Designing a minibinder for a PemK/MazF family toxin

A histidine, able both to stack and to form hydrogen bonds, sits in a loop of the target, a type II toxin-antitoxin system PemK/MazF family toxin from the Parcubacteria group. A 65-residue helical binder meets this loop and the nearby strands. All structures and binding effects here are model predictions, and experiments might show otherwise.

Target sequence: MIQKACQSNLLKPERNTKNIVILNNMKHFDEWNKEKKNIEERERFVFAHPREIWWCSLGINLGAEVDGKNENFERPVLILKVYNRESMLVVPITSKIKNDVFHYELNVIEETKDRIFNKKIWIKLTQIKVISSKRLLRKVNVVAVLDFENIKTKIRESI

Starting binder: HNPLLDLYDEFAHVVHGGNYTIELLKEFFRRYREIAKGYPPRERRQVLRWMMALLTPEELAEVFQ

Backbone model:
């Protein structure tokens, strides 16, 4: 019997220490499923191009696959190729420092109300994904030609 | 609807299509200078940076010489 089939017993306080940790670490699949339905029904045009960085509703996925964050299930992605208005190839981005062969470090220019500065980001080279343009939220940056070509080369070397 | 972003999108389409002349690129930057007058400095700088990022250093040198 699956533990969730007996959920009333699993929520009793006396059994809770390990089960509370497990419940607190569970992915928010049901919340994403509701948002996914809203995204599917959205009528929206976006004009996306290679080398652009976009916030993207990546949602909640399985295991080591990359998830979006926050209540909007979002994460920045780099557009590698646009197949048509509806479909494109992307790689996710992290702001966490990564020093291994599966990530490509680059600087992008970011501007806040108060200043312009270089921000380091890391491209998750192994997390290539085809997405619907419906997942794209807003454009936030453009990667320079040299960095983009280096990223594509690294990705080619890994497949 | 944002005419400055529409200009960027048109420029990006042309550049990624690969069939353009330096004179066409210069015309896009002339249009940028006129359209950008209607926008806050932060938006102007952002779009200009994005347009310039699409070009090689050689193309930038030719456009702005």

Changes are always in the binder, and target residues are identified as such. Each mutant is made from and compared with the reference, the best design so far.

Problem: What does A12I+H16Y+R42K do to the starting binder?

Solution: It is predicted to diminish binding greatly. In the reference, A12 and H16 on helix 1 rest against target H49, H16 hydrogen-bonds to the backbone of target P50, and R42 on helix 3 to that of target E111. The mutant has no reliable pose, so its contacts are unknown, though isoleucine may crowd the target histidine.

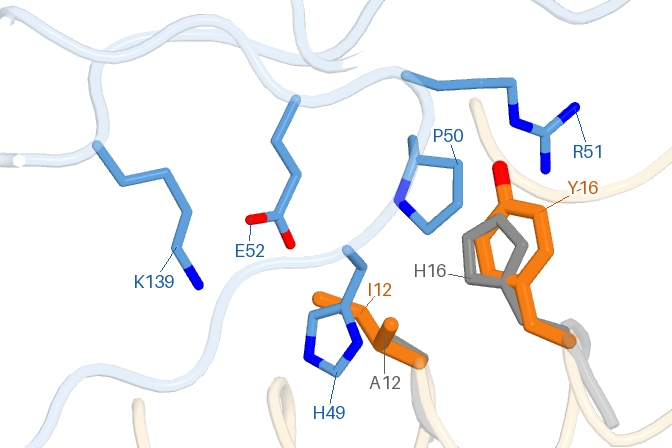
H16Y and A12I overlaid on the reference pose near target H49, P50 and R51, with old side chains gray, new ones orange and target residues blue. Each close-up shows one of several predicted models, with close polar atoms joined by dashes; a bond that most other predictions lack is treated as absent in the text.

Problem: How does A12T+R42L+A53Y fare?

Solution: Predicted binding is sharply diminished, and no dependable complex forms. Two alanines that fit against target H49 and V142 grow larger, while leucine cannot supply R42's side-chain hydrogen bond. Crowding is one plausible cause.

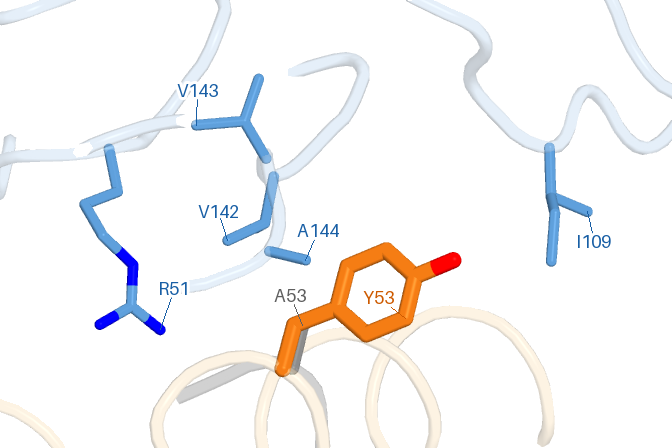
A53Y near target V142, V143 and A144.

Problem: What follows from Y8V+H16Q+R49K?

Solution: The mutant is predicted to diminish binding severely. In helix 1, Y8 hydrogen-bonds to target E52 and lies along target K139; in helix 3, R49 touches target I109 and forms a salt bridge with target E111. Valine lacks the hydroxyl, lysine shortens the reach and glutamine removes H16's ring, but the uncertain pose leaves the blame unassigned.

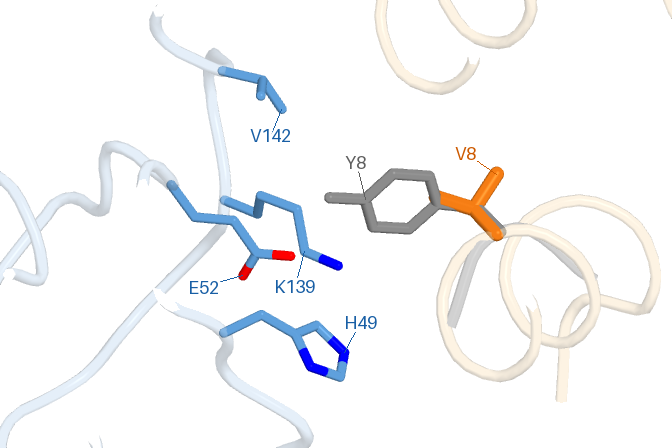
Y8V overlaid on the reference pose near target E52 and K139.

Problem: What is the effect of H1M+D9N+H13D?

Solution: It is predicted to boost binding and becomes the reference. D9 formed a salt bridge with target K139 but sat near the like charge of target E52. Neutral N9 hydrogen-bonds to target K139 and nestles against target F47 and H49. D9's hydrogen bond to target H49 goes, but D13 makes one where H13 only grazed it. Moving the acid away from target E52 probably helps, although no change is tested alone. M1 makes no lasting contact.

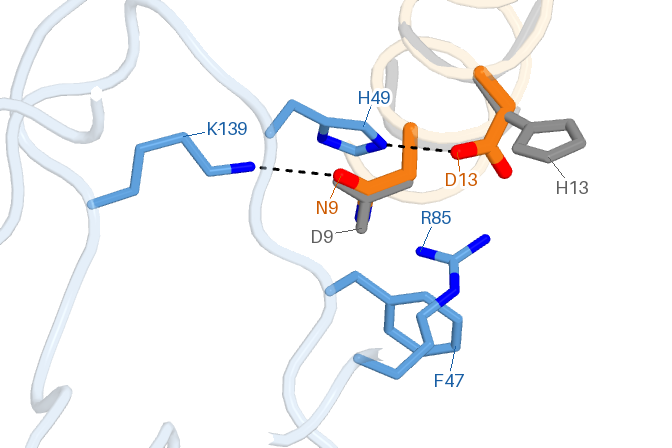
D9N and H13D near target F47, H49 and K139.

Problem: Starting from this reference, what does H16E+R49Y+W50T do?

Solution: Binding is predicted to diminish steeply, with no trustworthy pose. W50 on helix 3 spreads across the target strand from K139 to V142, a surface threonine is too small to cover. The mutant also gives up H16's ring and R49's charge, so several losses may add up.

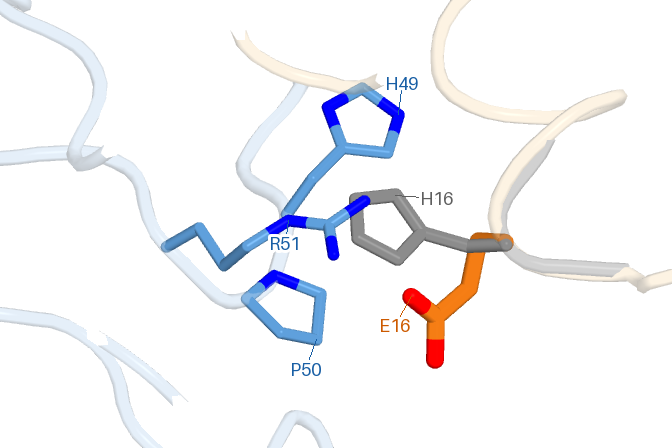
H16E overlaid on the reference pose near target H49, P50 and R51.

Problem: How does R42N+R49W+W50D compare?

Solution: It is predicted to diminish binding greatly, and the model cannot place it with confidence. Two arginines facing target E111 disappear, and a small acid replaces the ring lying on target V140 and V142. A tryptophan one position earlier points elsewhere around the helix and presumably cannot substitute.

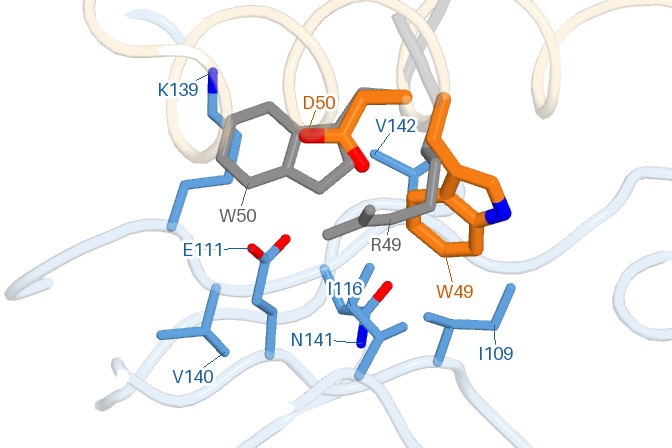
W50D and R49W overlaid on the reference pose near target E111, V140 and V142.

Problem: What happens with N9Q+D13V+L54M?

Solution: Predicted binding diminishes by a wide margin, leaving the pose unresolved. Valine cannot reproduce D13's hydrogen bond to target H49, and glutamine extends the amide that met target K139. At the end of helix 3, methionine reshapes L54's contact with target V142. Any of these could contribute.

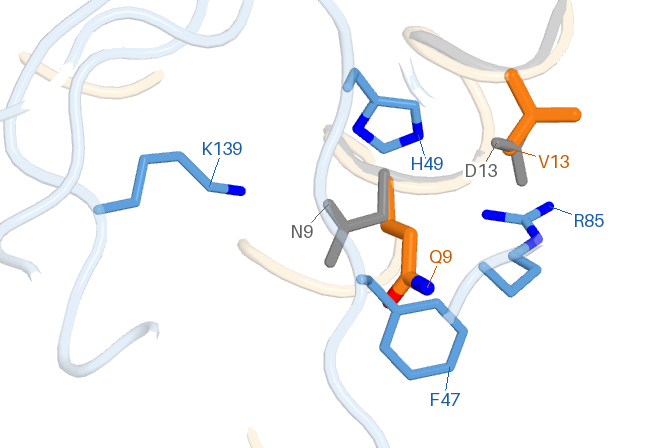
N9Q and D13V overlaid on the reference pose near target F47, H49 and K139.

Problem: What comes of H16Y+R42W+R45F?

Solution: Predicted binding is essentially unchanged, and the reference stays. Y16 still touches target P50 but loses the backbone hydrogen bond and the contacts with target H49 and R51. W42 leaves target E111 to lie against target T112 and K113, while F45 keeps R45's contact with target I116 without its salt bridge to target E111.

Elsewhere, Q46 meets target E111 and R49 gains hydrogen bonds to target N141 and the backbone of target I109, while N9 slips off target H49 and L54 off target V142. Gains seem to offset losses. H16Y can evidently be accommodated, so it may not explain the first mutant's decline.

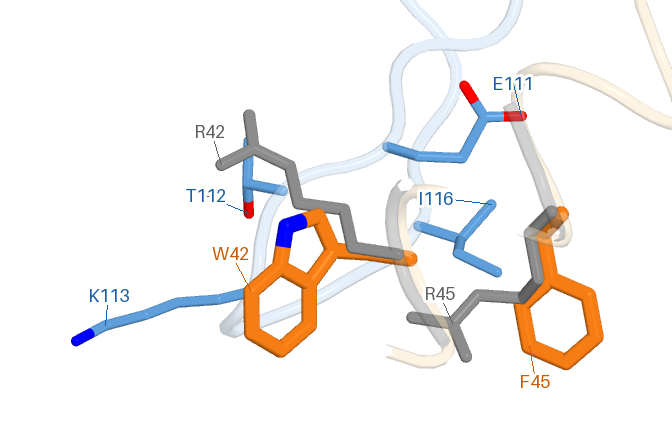
R42W and R45F near target E111, T112, K113 and I116.

Problem: What does A12D+L54H+L55E do?

Solution: This mutant is predicted to diminish binding drastically, and no clear binding mode emerges. Polar groups replace the nonpolar ones touching target H49 and V142 and skimming target V145. The cost of shedding their water may be responsible.

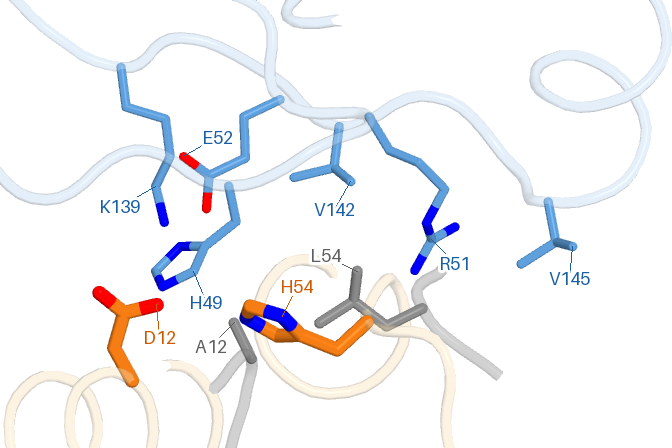
L54H and A12D near target H49, R51 and V142.

Problem: How does Y8F+R45P+A53G fare?

Solution: A large drop in binding is predicted, with no settled pose. Phenylalanine lacks the hydroxyl that bonds to target E52, proline removes a salt bridge to target E111, and glycine removes the methyl against target V142. Proline and glycine also tend to destabilize helices, so helix 3 itself may suffer.

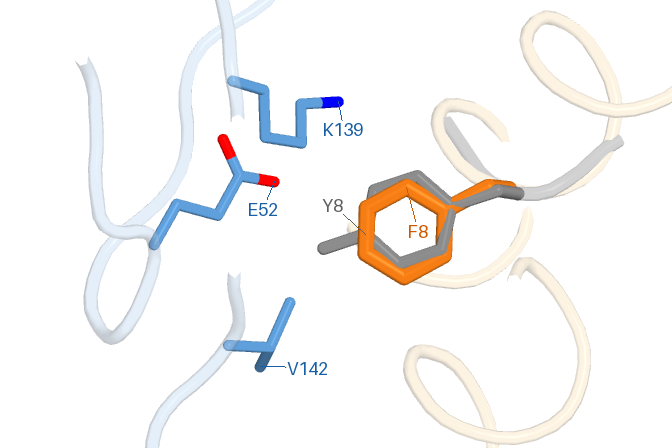
Y8F overlaid on the reference pose near target E52, K139 and V142.

Problem: What results from V15D+W50S+A53M?

Solution: It is predicted to diminish binding strongly, and its placement is uncertain. V15 on helix 1 only brushes target R51, so the likelier causes lie at target V142, where serine would uncover the surface beneath W50 and methionine could overfill A53's space.

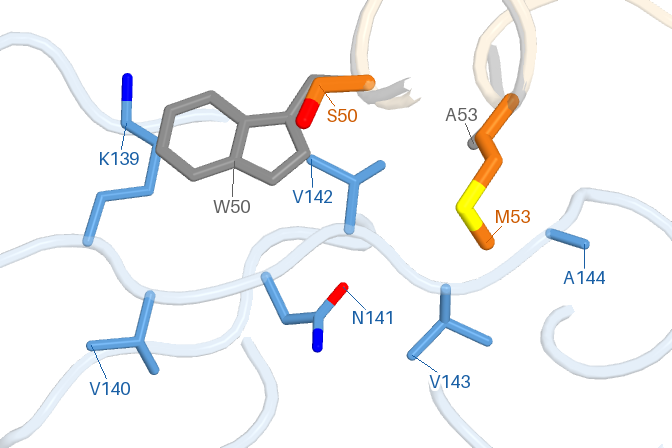
W50S and A53M overlaid on the reference pose near target K139 through A144.

Problem: What is the effect of N9I+W50V+L55Y?

Solution: Modelled binding is heavily diminished, without a reliable complex. Isoleucine cannot make N9's hydrogen bond to target K139, and tyrosine adds bulk in the loop near target V145. Valine is nonpolar but much smaller than W50, which suggests, with the other changes as a caveat, that this strand needs breadth of coverage.

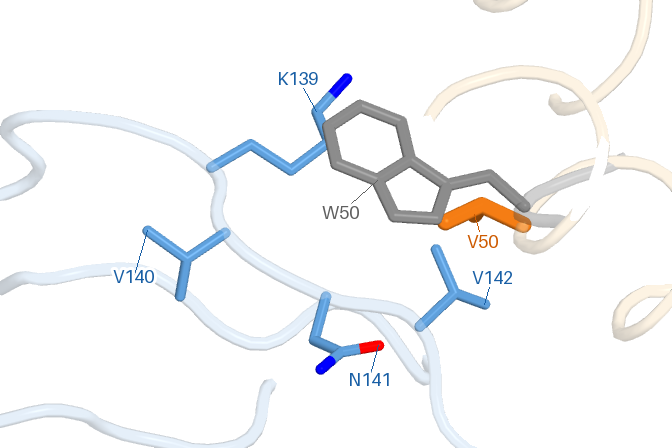
W50V overlaid on the reference pose near target K139 through V142.

Problem: How does Y8F+D13L+L55A compare?

Solution: It is predicted to diminish binding markedly, and the pose is again in doubt. The groups that hydrogen-bond to target E52 and H49 both go, while L55 had little contact to lose. Helix 1 appears to need polar attachments, though their separate worth is unknown.

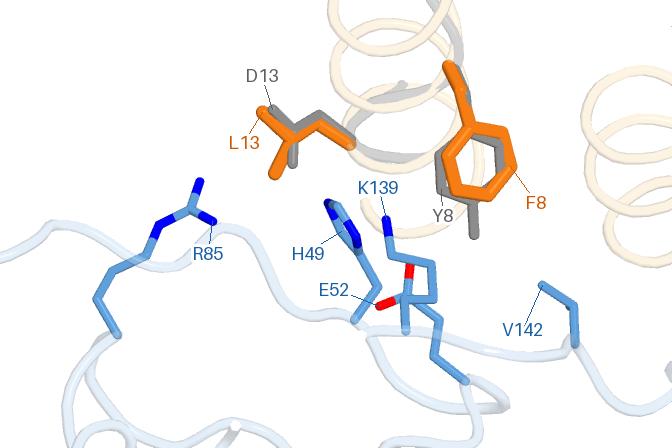
Y8F and D13L overlaid on the reference pose near target H49, E52 and K139.

Problem: What happens with L5Y+G17S+Y32R?

Solution: The mutant is predicted to boost binding and becomes the reference. Positions 5 and 17 in helix 1 and 32 in helix 2 have no persistent target contact before or after, so contacts do not explain the gain. An effect on the binder's own fold is possible.

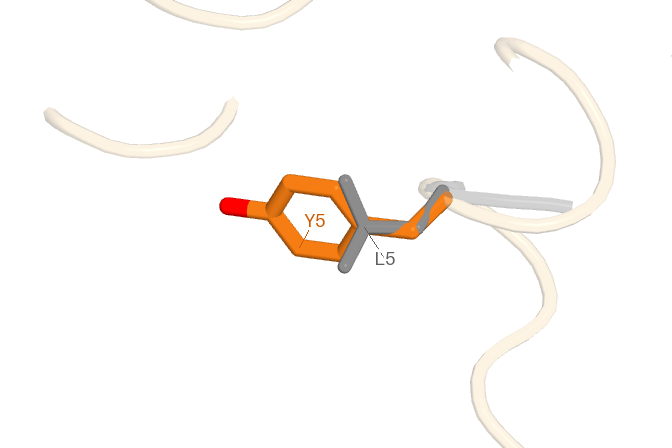
L5Y, with no target residue close enough to be drawn.

Problem: From this reference, what does H16N+E34R+A53L do?

Solution: Binding is predicted to diminish. N16 hydrogen-bonds to target R51 but abandons H16's hold on target H49 and P50. L53 touches target V142 and A144, yet loses the backbone-to-backbone hydrogen bond that A53 makes with target V145, perhaps because its bulk separates the chains. R34 in helix 2 stays out of contact, and a regained bond from R42 to the backbone of target E111 does not make up the difference.

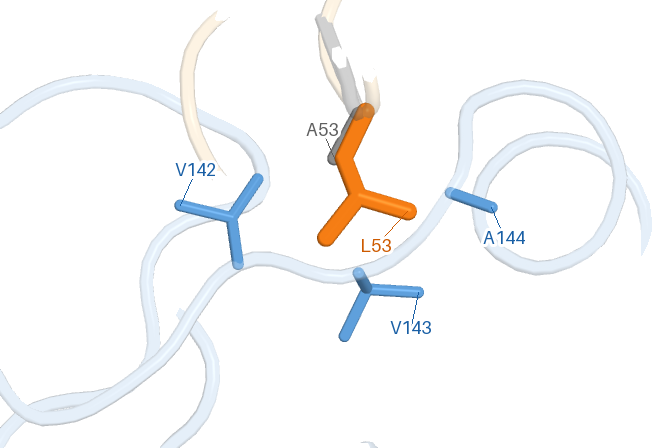
A53L near target V142, V143 and A144.

Problem: What follows from D13E+V15I+T56S?

Solution: Predicted binding stays about level, and the reference is kept. E13 preserves the hydrogen bond to target H49 and also leans against it, suggesting that either acid serves. I15 and the loop residue S56 remain marginal to target R51 and V145, respectively, like the residues they replace.

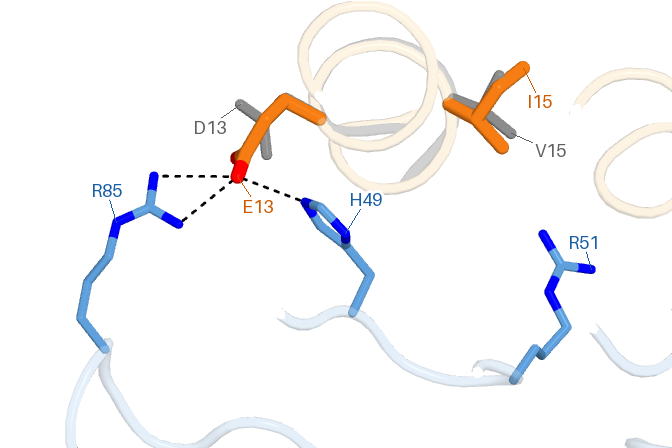
D13E and V15I near target H49 and R51.

Problem: How does H16N+R42Q+A53G fare?

Solution: It is predicted to diminish binding substantially. Q42 still touches target E111, but N16 now only grazes target H49, P50 and R51. G53 loses both the snug contact with target V142 and the backbone bond to target V145. Alongside the leucine mutant, this suggests that alanine's size suits the spot, although both mutants also carry H16N.

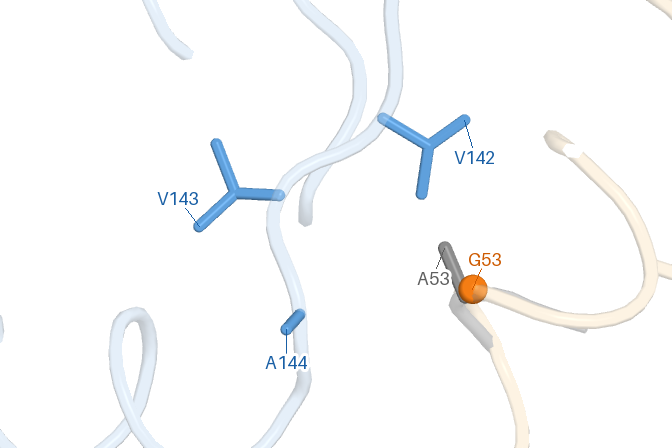
A53G near target V142, V143 and A144.

Problem: What comes of Y5L+D13H+A61E?

Solution: Predicted binding is greatly diminished. Two positions revert to their starting residues: L5 skims target K139, and H13 loses the hydrogen bond to target H49. E61 in helix 4 makes no steady contact, while R42 regains its bond to the backbone of target E111. The lost bond to the histidine is the clearest explanation, but the other changes may share in the effect.

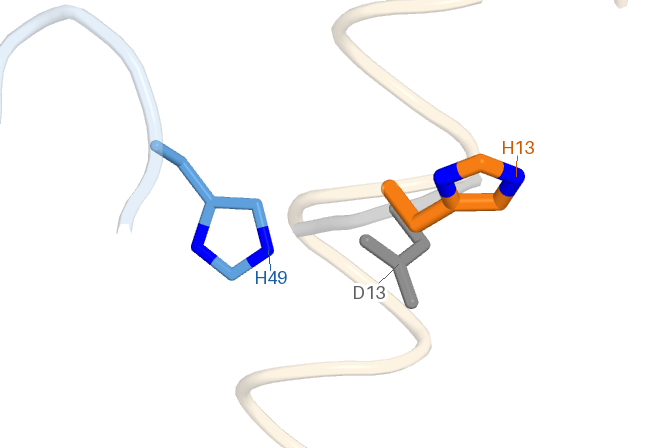
D13H beside target H49.

Problem: What does N9V+R49H+L54M do?

Solution: It is predicted to diminish binding severely, with no convincing pose. Valine drops the amide that bonds to target K139, short and mostly neutral histidine is a poor stand-in for the arginine paired with target E111, and methionine alters the fit at target V142. Their effects cannot be separated.

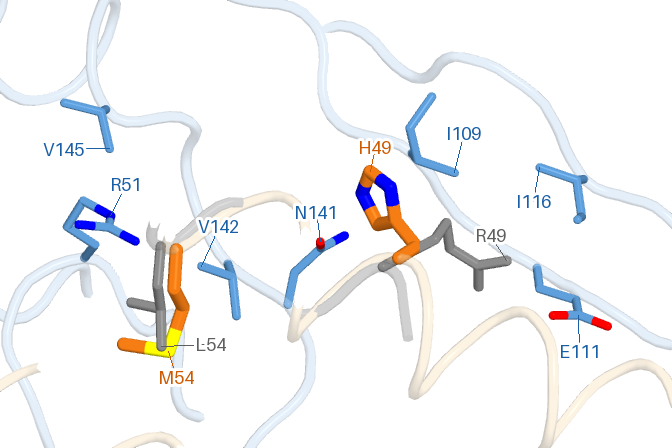
L54M and R49H near target I109, E111 and V142.

The best design overall carries H1M+D9N+H13D and L5Y+G17S+Y32R. Together these changes are predicted to boost binding greatly over the start, with a confidently modelled interface.

Final binder: MNPLYDLYNEFADVVHSGNYTIELLKEFFRRRREIAKGYPPRERRQVLRWMMALLTPEELAEVFQ

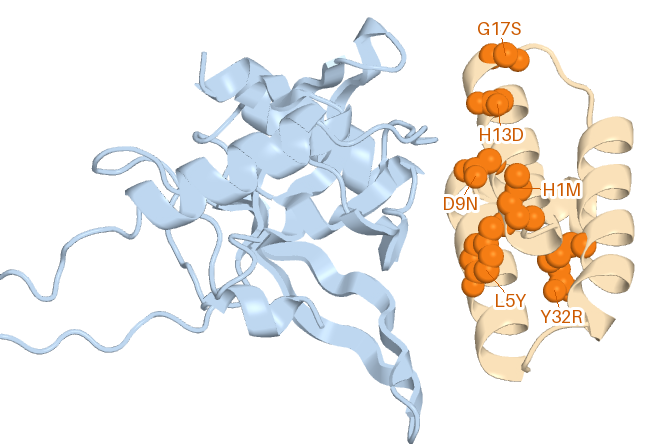
The final complex, with the target pale blue, the binder pale orange and side chains that differ from the start as orange spheres.

Since every mutant combines changes, preferences at single positions are inferences. On helix 1, the predictions favor tyrosine at 8 for target E52, neutral asparagine at 9 for target F47 and K139, and small alanine at 12 with an acid at 13 for target H49. Histidine at 16 fits against target P50, with tyrosine tolerated in one combination.

On helix 3, they favor arginine at 49 for target I109 and E111, broad tryptophan at 50 across target K139 to V142, and alanine at 53, which lets the backbone reach target V145. Leucine at 54 rests on target V142 while its backbone bonds to target R51, and P57 just beyond meets target L146. The arginines at 42 and 45 face target E111 but can give way to aromatic residues in that same combination.

The predictions argue against shrinking W50, replacing R49, resizing the two alanines, putting proline or glycine in helix 3, or stripping the hydrogen-bonding groups from positions 8, 9 and 13.